Student: The target is an NlpC/P60 domain-containing protein from Micrococcaceae: MLAAAYGQLGMTQDCTVLVERALGAAGKPVGDLGPRQFLNHGTVVGDPQPGDMVVQSGHVGIYAGNGQVISSGMNGANQTVVHPLSWLTATGGVTFVRA

The starting minibinder is: SLVAEYEDKLRRLIEAAARGSSDAMNDFLVIVIELLKKTQPELAERMKRVHRDFMFRGDMRRTVRRAVRVLRKAARRNGDYAEVYEMFRRRLLQ

Computed backbone of the complex, before any changes:
Amino acid sequence: MLAAAYGQLGMTQDCTVLVERALGAAGKPVGDLGPRQFLNHGTVVGDPQPGDMVVQSGHVGIYAGNGQVISSGMNGANQTVVHPLSWLTATGGVTFVRA
Amino acid sequence: SLVAEYEDKLRRLIEAAARGSSDAMNDFLVIVIELLKKTQPELAERMKRVHRDFMFRGDMRRTVRRAVRVLRKAARRNGDYAEVYEMFRRRLLQ
């Protein structure tokens, strides 16, 4: 999960493509999913670990540890970047899912 | 006031955003949302929508216009926001 997400930094893609590719690299291939559907592709956890999915109603990313997230679909250009988890939690609740 | 405690950090973030830093704008909006939750929760909800839009759309000019309206209302209702509003307006709004 995590190594595959780091390997996608700088790619231009929607937020779900990042996580779909990470799942595929972890041997858990999935089809084209919306962000909330990732809740069904692992176990909900209270304390996130690096590589866990970070799920919101309209966004999904990969937790990188130390309060950081890898997200695609960013900055109006579908950028793949590392950013603080606080950017997501400021906008609404998040759910952590371990594949 | 709690807003005054963040004034130096908010000033630095406004200056960086004026130089084009999207990260600084995102960090600024997060801090202001947390302050507004404690003082004017309906304005906090408006600013959350501004922040979410900026995070994914990346439109600085649109975001400045929307954020300044929230800050102006915050400052009119609570003088603790007056300096943050004036700094934001002067540096980011044309």
């Amino acid at each position: 999960m995590l190594a595959a997400a780091y390997g996608q930094l700088g790619m231009t893609q929607d937020c779900t493509v990042l996580v779909e590719r990470a799942l595929g690299a972890a041997g858990k291939p999935v089809g084209d999913l919306g962000p909330r559907q990732f809740l069904n592709h692992g176990t909900v956890v209270g304390d996130p670990q690096p590589g866990d999915m970070v799920v919101q109603s309209g966004h999904v990313g990969i937790y990188a540890g130390n309060g950081q997230v890898i997200s695609s679909g960013m900055n109006g250009a579908n950028q793949t970047v590392v950013h603080p988890l606080s950017w997501l939690t400021a906008t609404g609740g998040v759910t952590f899912v371990r594949a | 006031s709690l807003v005054a405690e963040y004034e130096d950090k908010l000033r630095r973030l406004i200056e960086a955003a004026a130089r084009g830093s999207s990260d600084a704008m995102n960090d600024f909006l997060v801090i202001v949302i947390e302050l507004l939750k404690k003082t004017q929760p309906e304005l906090a909800e408006r600013m959350k929508r501004v922040h979410r839009d900026f995070m994914f759309r990346g439109d600085m000019r649109r975001t400045v216009r929307r954020a300044v309206r929230v800050l102006r209302k915050a400052a009119r209702r609570n003088g603790d926001y007056a300096e943050v509003y004036e700094m934001f307006r002067r540096r980011l709004l044309q």

Tutor: Every structure and effect discussed here is a computed prediction, not a measurement.

Student: Binder Met55 packs against target Met74, Trp87 and Leu88, and its backbone hydrogen-bonds to Asn75. Should tryptophan in place of Met55 bind worse?

Tutor: Yes, far worse in the prediction, with no reliable pose. The double ring is probably too bulky here.

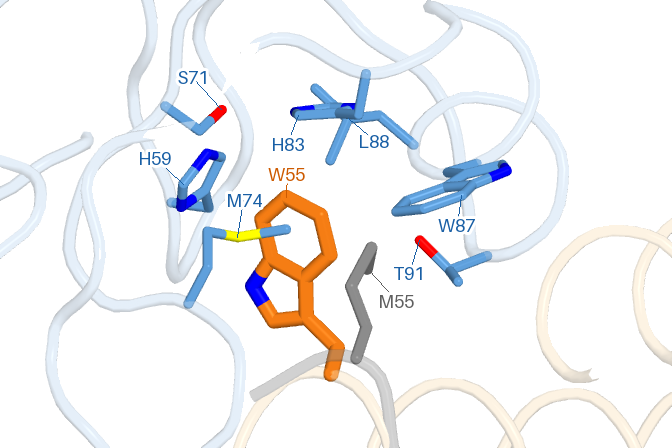
Tryptophan in place of Met55, overlaid near target Met74, Trp87 and Leu88, with the old side chain gray, the new orange and the target blue. These views use one predicted model apiece and draw its polar contacts as dashes; the discussion ignores those that don't recur across predictions.

Student: Binder Asp23 and Asn26 both rest on target Trp87. Is phenylalanine in place of Asp23, with isoleucine in place of Asn26, a gain or a loss?

Tutor: A large predicted loss, leaving the placement uncertain. Either swap might crowd Trp87.

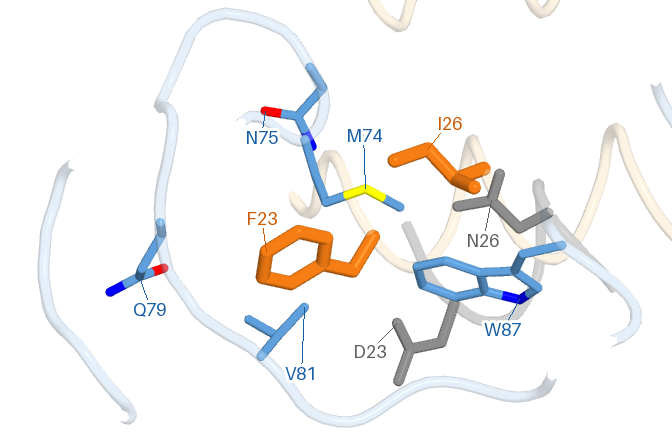
Phenylalanine and isoleucine at binder positions 23 and 26, near target Asn75 and Trp87.

Student: Binder Lys48 grazes target Ala90 and Thr91. Is glutamate in place of Lys48 predicted to bind more strongly?

Tutor: No, much more weakly, and no convincing complex forms. The charge reversal may matter, but such light contact explains little.

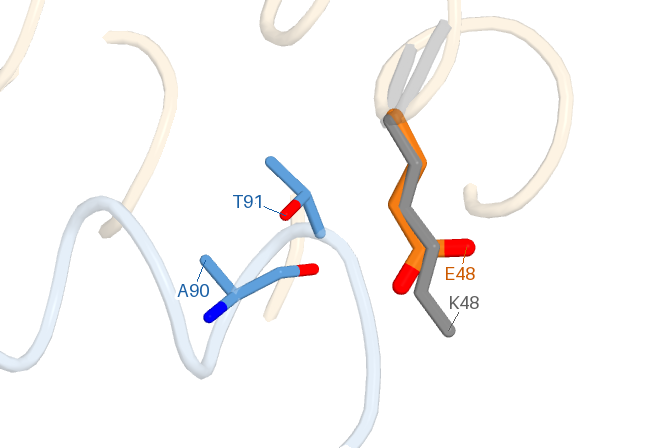
Glutamate in place of Lys48, overlaid near target Ala90 and Thr91.

Student: Binder His51 packs against target Trp87 and Thr91. Does leucine in place of His51 compromise recognition?

Tutor: No, predicted recognition improves, making this the current lead. Leucine touches only Thr91, whose methyl group may suit a nonpolar partner. Binder Ser22, Asn26 and Phe54 gain contacts with target Asn75, while binder Met55 leaves target Leu88 and binder Phe56 leaves target His59 and Met74.

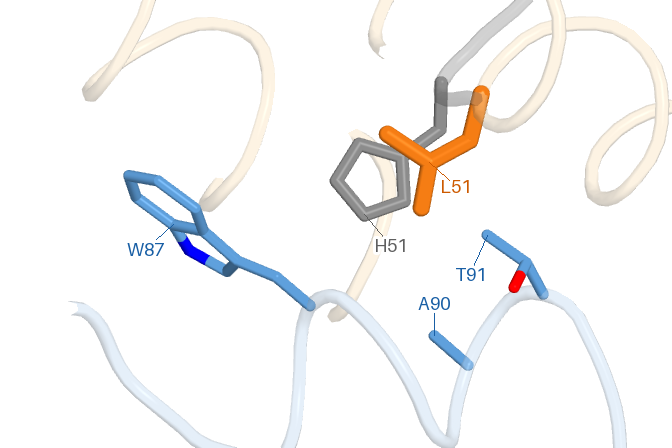
Leucine in place of His51, near target Trp87, Ala90 and Thr91.

Student: Binder Asp27 hydrogen-bonds to target Trp87, and binder Arg52 packs on target Thr91 and bonds to its backbone. Is arginine in place of Asp27, with lysine in place of Arg52, harmful or helpful?

Tutor: Harmful, the prediction says. Both still pack, but both hydrogen bonds vanish, and either loss could be responsible.

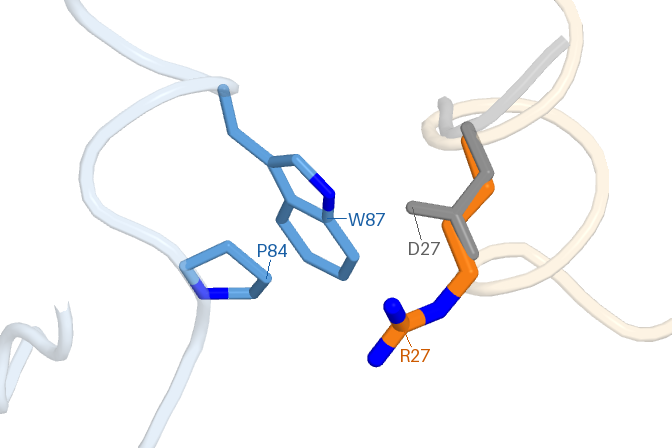
Arginine in place of Asp27, near target Pro84 and Trp87.

Student: Binder Glu5 has no steady target contact. Should arginine in place of Glu5 bind worse than the current lead?

Tutor: No, about the same is expected, so the lead stays. Arginine also lies away from the target, presumably leaving the interface alone.

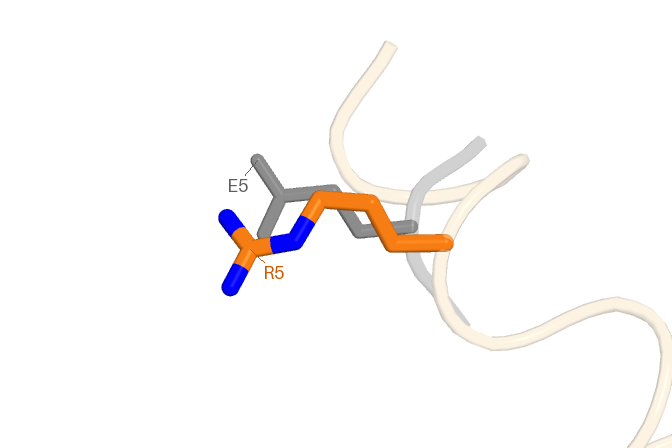
Arginine in place of Glu5, with no target residue nearby.

Student: Binder Asp23 leans on target Trp87, and binder Lys48 brushes target Ala90 and Thr91. Gain or loss for valine in place of Asp23, with asparagine in place of Lys48?

Tutor: A heavy computed loss, with no dependable pose. Both positions have featured in earlier losses, but this pair cannot apportion blame.

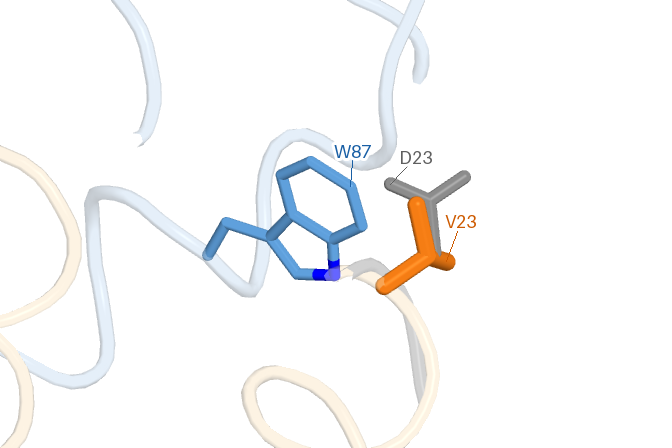
Valine in place of Asp23, overlaid near target Trp87.

Student: Binder Asn26 now hydrogen-bonds to target Asn75 and packs on Trp87. Is phenylalanine in place of Asn26 expected to bind more strongly?

Tutor: No, far more weakly. The ring touches Trp87 but cannot make that bond, and neighboring contacts with target Asn75 and Gly76 disappear. Its bulk may push that loop away.

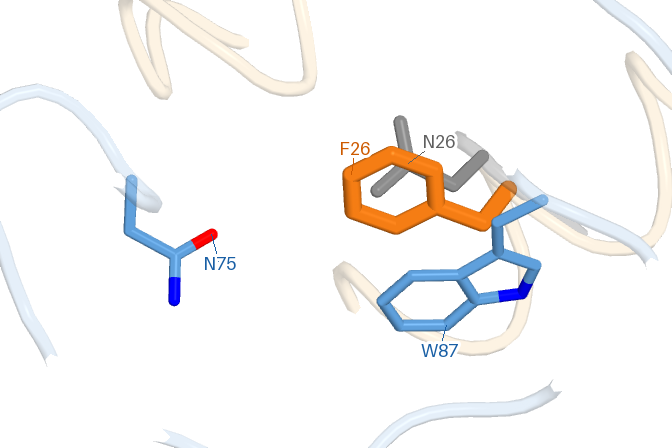
Phenylalanine in place of Asn26, near target Asn75 and Trp87.

Student: With those same starting contacts, does aspartate in place of Asn26 compromise recognition?

Tutor: Yes, severely in the prediction, which finds no trustworthy pose. The size hardly changes, so negative charge is probably unwelcome here.

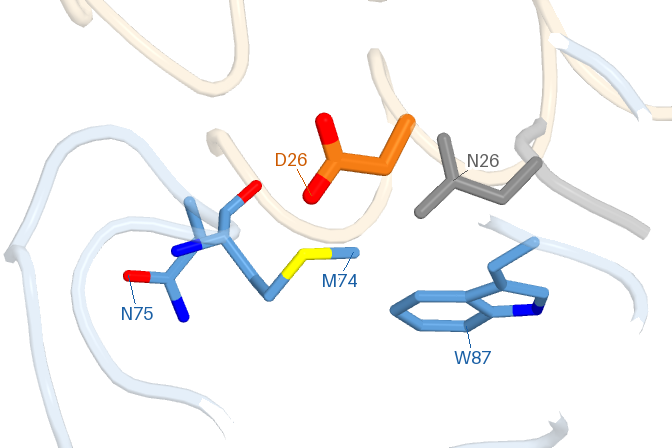
Aspartate in place of Asn26, near target Met74, Asn75 and Trp87.

Student: Binder Met55 now packs on target Met74 and Trp87, with backbone bonds to Asn75 and Gly76. Is isoleucine in place of Met55 harmful or helpful?

Tutor: Helpful, as modelled, and it becomes the current lead. Isoleucine keeps all but the Gly76 bond. Binder Phe56 regains target His59 and Met74, while binder Ser22, Asn26 and Phe54 release target Asn75. A less flexible hydrophobic side chain may seat this region better.

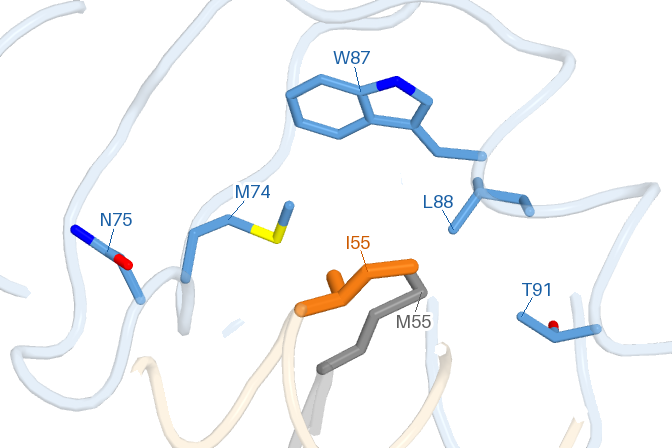
Isoleucine in place of Met55, near target Met74, Asn75 and Trp87.

Student: Binder Leu51 touches target Thr91, and binder Ile55 touches target Met74, Asn75 and Trp87. Should threonine in place of Leu51, with glutamate in place of Ile55, bind worse?

Tutor: Yes, far worse by prediction, with no settled placement. Both put polar groups into largely nonpolar contacts, where shedding water is probably costly.

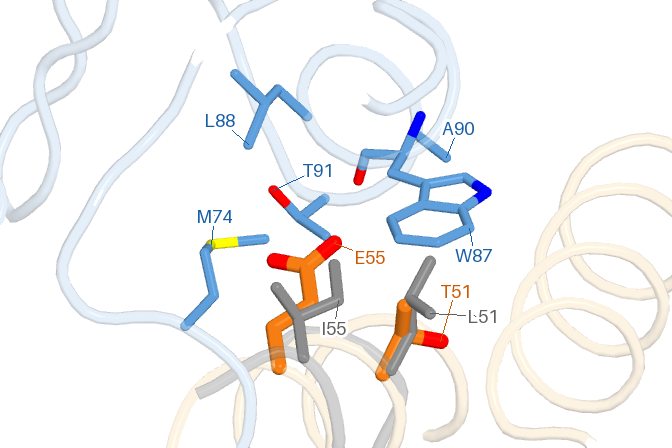
Threonine and glutamate at binder positions 51 and 55, overlaid near target Met74, Trp87 and Thr91.

Student: Next to Ile55, binder Arg57 skims target Asn75 and Gly76. Is valine in place of Ile55, with serine in place of Arg57, a gain or a loss?

Tutor: A large predicted loss, despite new contacts with target Asn75 elsewhere. Valine keeps Trp87 and the backbone bond but misses Met74, serine still skims the loop, and binder Lys48 loses its packing on target Thr91. Valine may be too small, though serine could contribute.

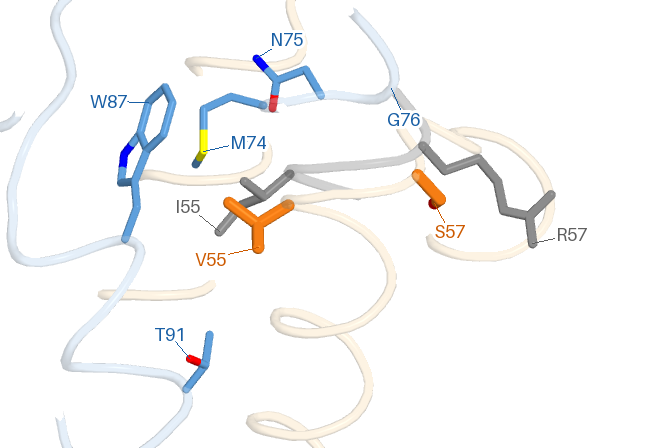
Valine and serine at binder positions 55 and 57, near target Met74, Asn75, Gly76 and Trp87.

Student: Binder Glu7 has no steady contact, while binder Asp27 bonds to target Trp87. Is isoleucine in place of Glu7, with serine in place of Asp27, predicted to bind more strongly?

Tutor: No, much more weakly. Isoleucine stays clear of the target, and serine keeps the bond. Contacts with target Asn75 return, but binder Phe56 loses target His59, Met74 and Gly76. Shorter serine may shift the binder.

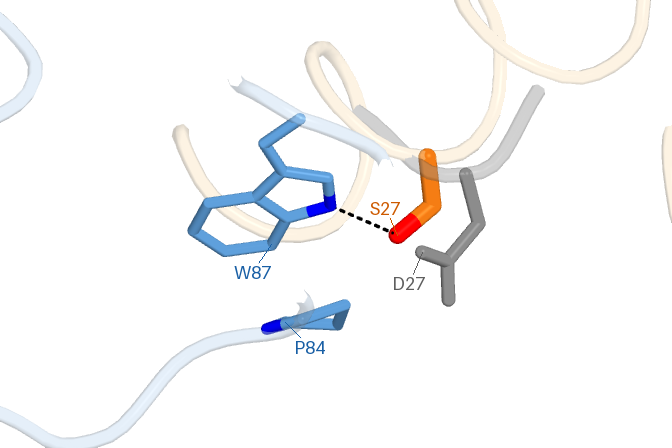
Serine in place of Asp27, near target Pro84 and Trp87.

Student: Binder Lys9 also lacks steady contact. Does glutamate in place of Lys9, again with serine in place of Asp27, compromise recognition?

Tutor: Yes, predicted recognition falls sharply. Glutamate makes no steady contact. Serine again bonds to target Trp87 and the Asn75 contacts return, while binder Phe56 and Lys48 lose their packing. The repetition implicates serine without isolating it.

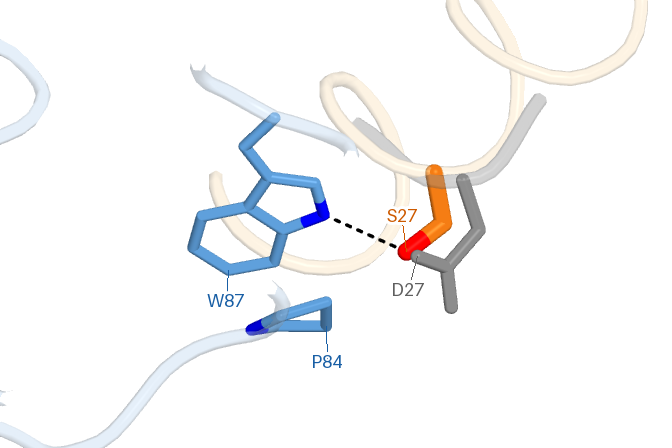
Serine in place of Asp27, beside target Pro84 and Trp87.

Student: Binder Leu51 packs on target Thr91. Is valine in place of Leu51 harmful or helpful?

Tutor: Very harmful, as computed. Valine scarcely reaches Thr91, and binder Lys48 loses it too. Being nonpolar seems insufficient without leucine's length.

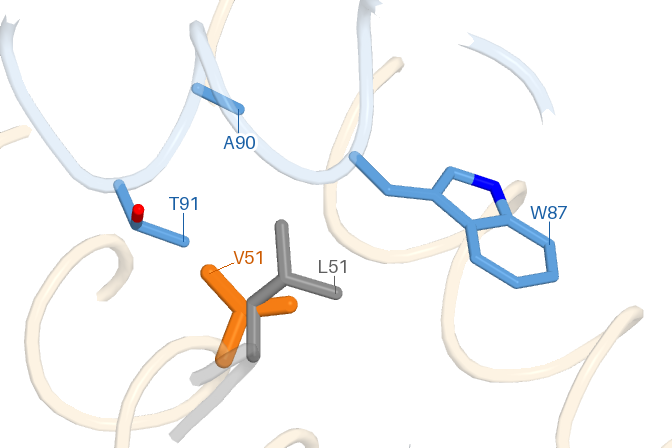
Valine in place of Leu51, near target Trp87, Ala90 and Thr91.

Student: Binder Asn26 now only packs on target Trp87, and binder Lys9 has no steady partner. Should glutamate in place of Lys9, with proline in place of Asn26, bind worse?

Tutor: No, it is predicted to bind better and becomes the current lead. Proline packs on Trp87, glutamate stays off the target, and binder Ile55 loses target Met74. A compact, uncharged ring may suit Trp87, but neither swap is isolated.

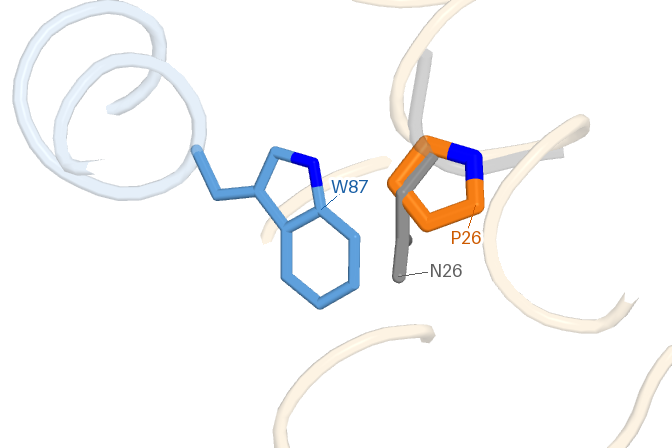
Proline in place of Asn26, near target Trp87.

Student: Which design is best overall?

Tutor: That last variant, carrying Glu9, Pro26, Leu51 and Ile55. It is predicted to bind far better than the start, with a confidently modelled interface: SLVAEYEDELRRLIEAAARGSSDAMPDFLVIVIELLKKTQPELAERMKRVLRDFIFRGDMRRTVRRAVRVLRKAARRNGDYAEVYEMFRRRLLQ

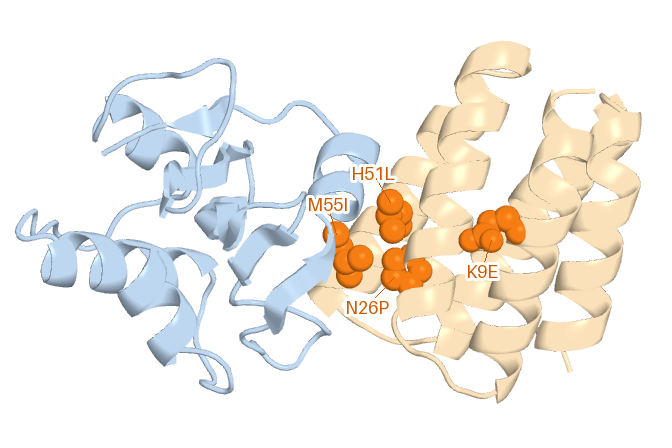
The final complex, with the target pale blue, the binder pale orange and the changed side chains as orange spheres.

Student: What does this target want from a binder?

Tutor: The predictions favor surrounding target Trp87 with binder Asp23, Pro26, Val30 and Ile55, while Asp27 hydrogen-bonds to it. Target Thr91 takes packing from binder Lys48, Leu51 and Arg52. Binder Phe56 covers target His59 and Met74, and the backbones of binder residues 55 and 56 bond to target Asn75 and Gly76.

They favor medium-sized hydrophobic side chains at binder positions 51 and 55, a compact, uncharged one at 26, and, on evidence from paired swaps, keeping aspartate at 23 and 27. They disfavor large aromatics at 26 or 55, negative charge at 26 or 48, and shortening Leu51. Extra contacts with target Asn75 are no guarantee, since they accompany both predicted gains and losses.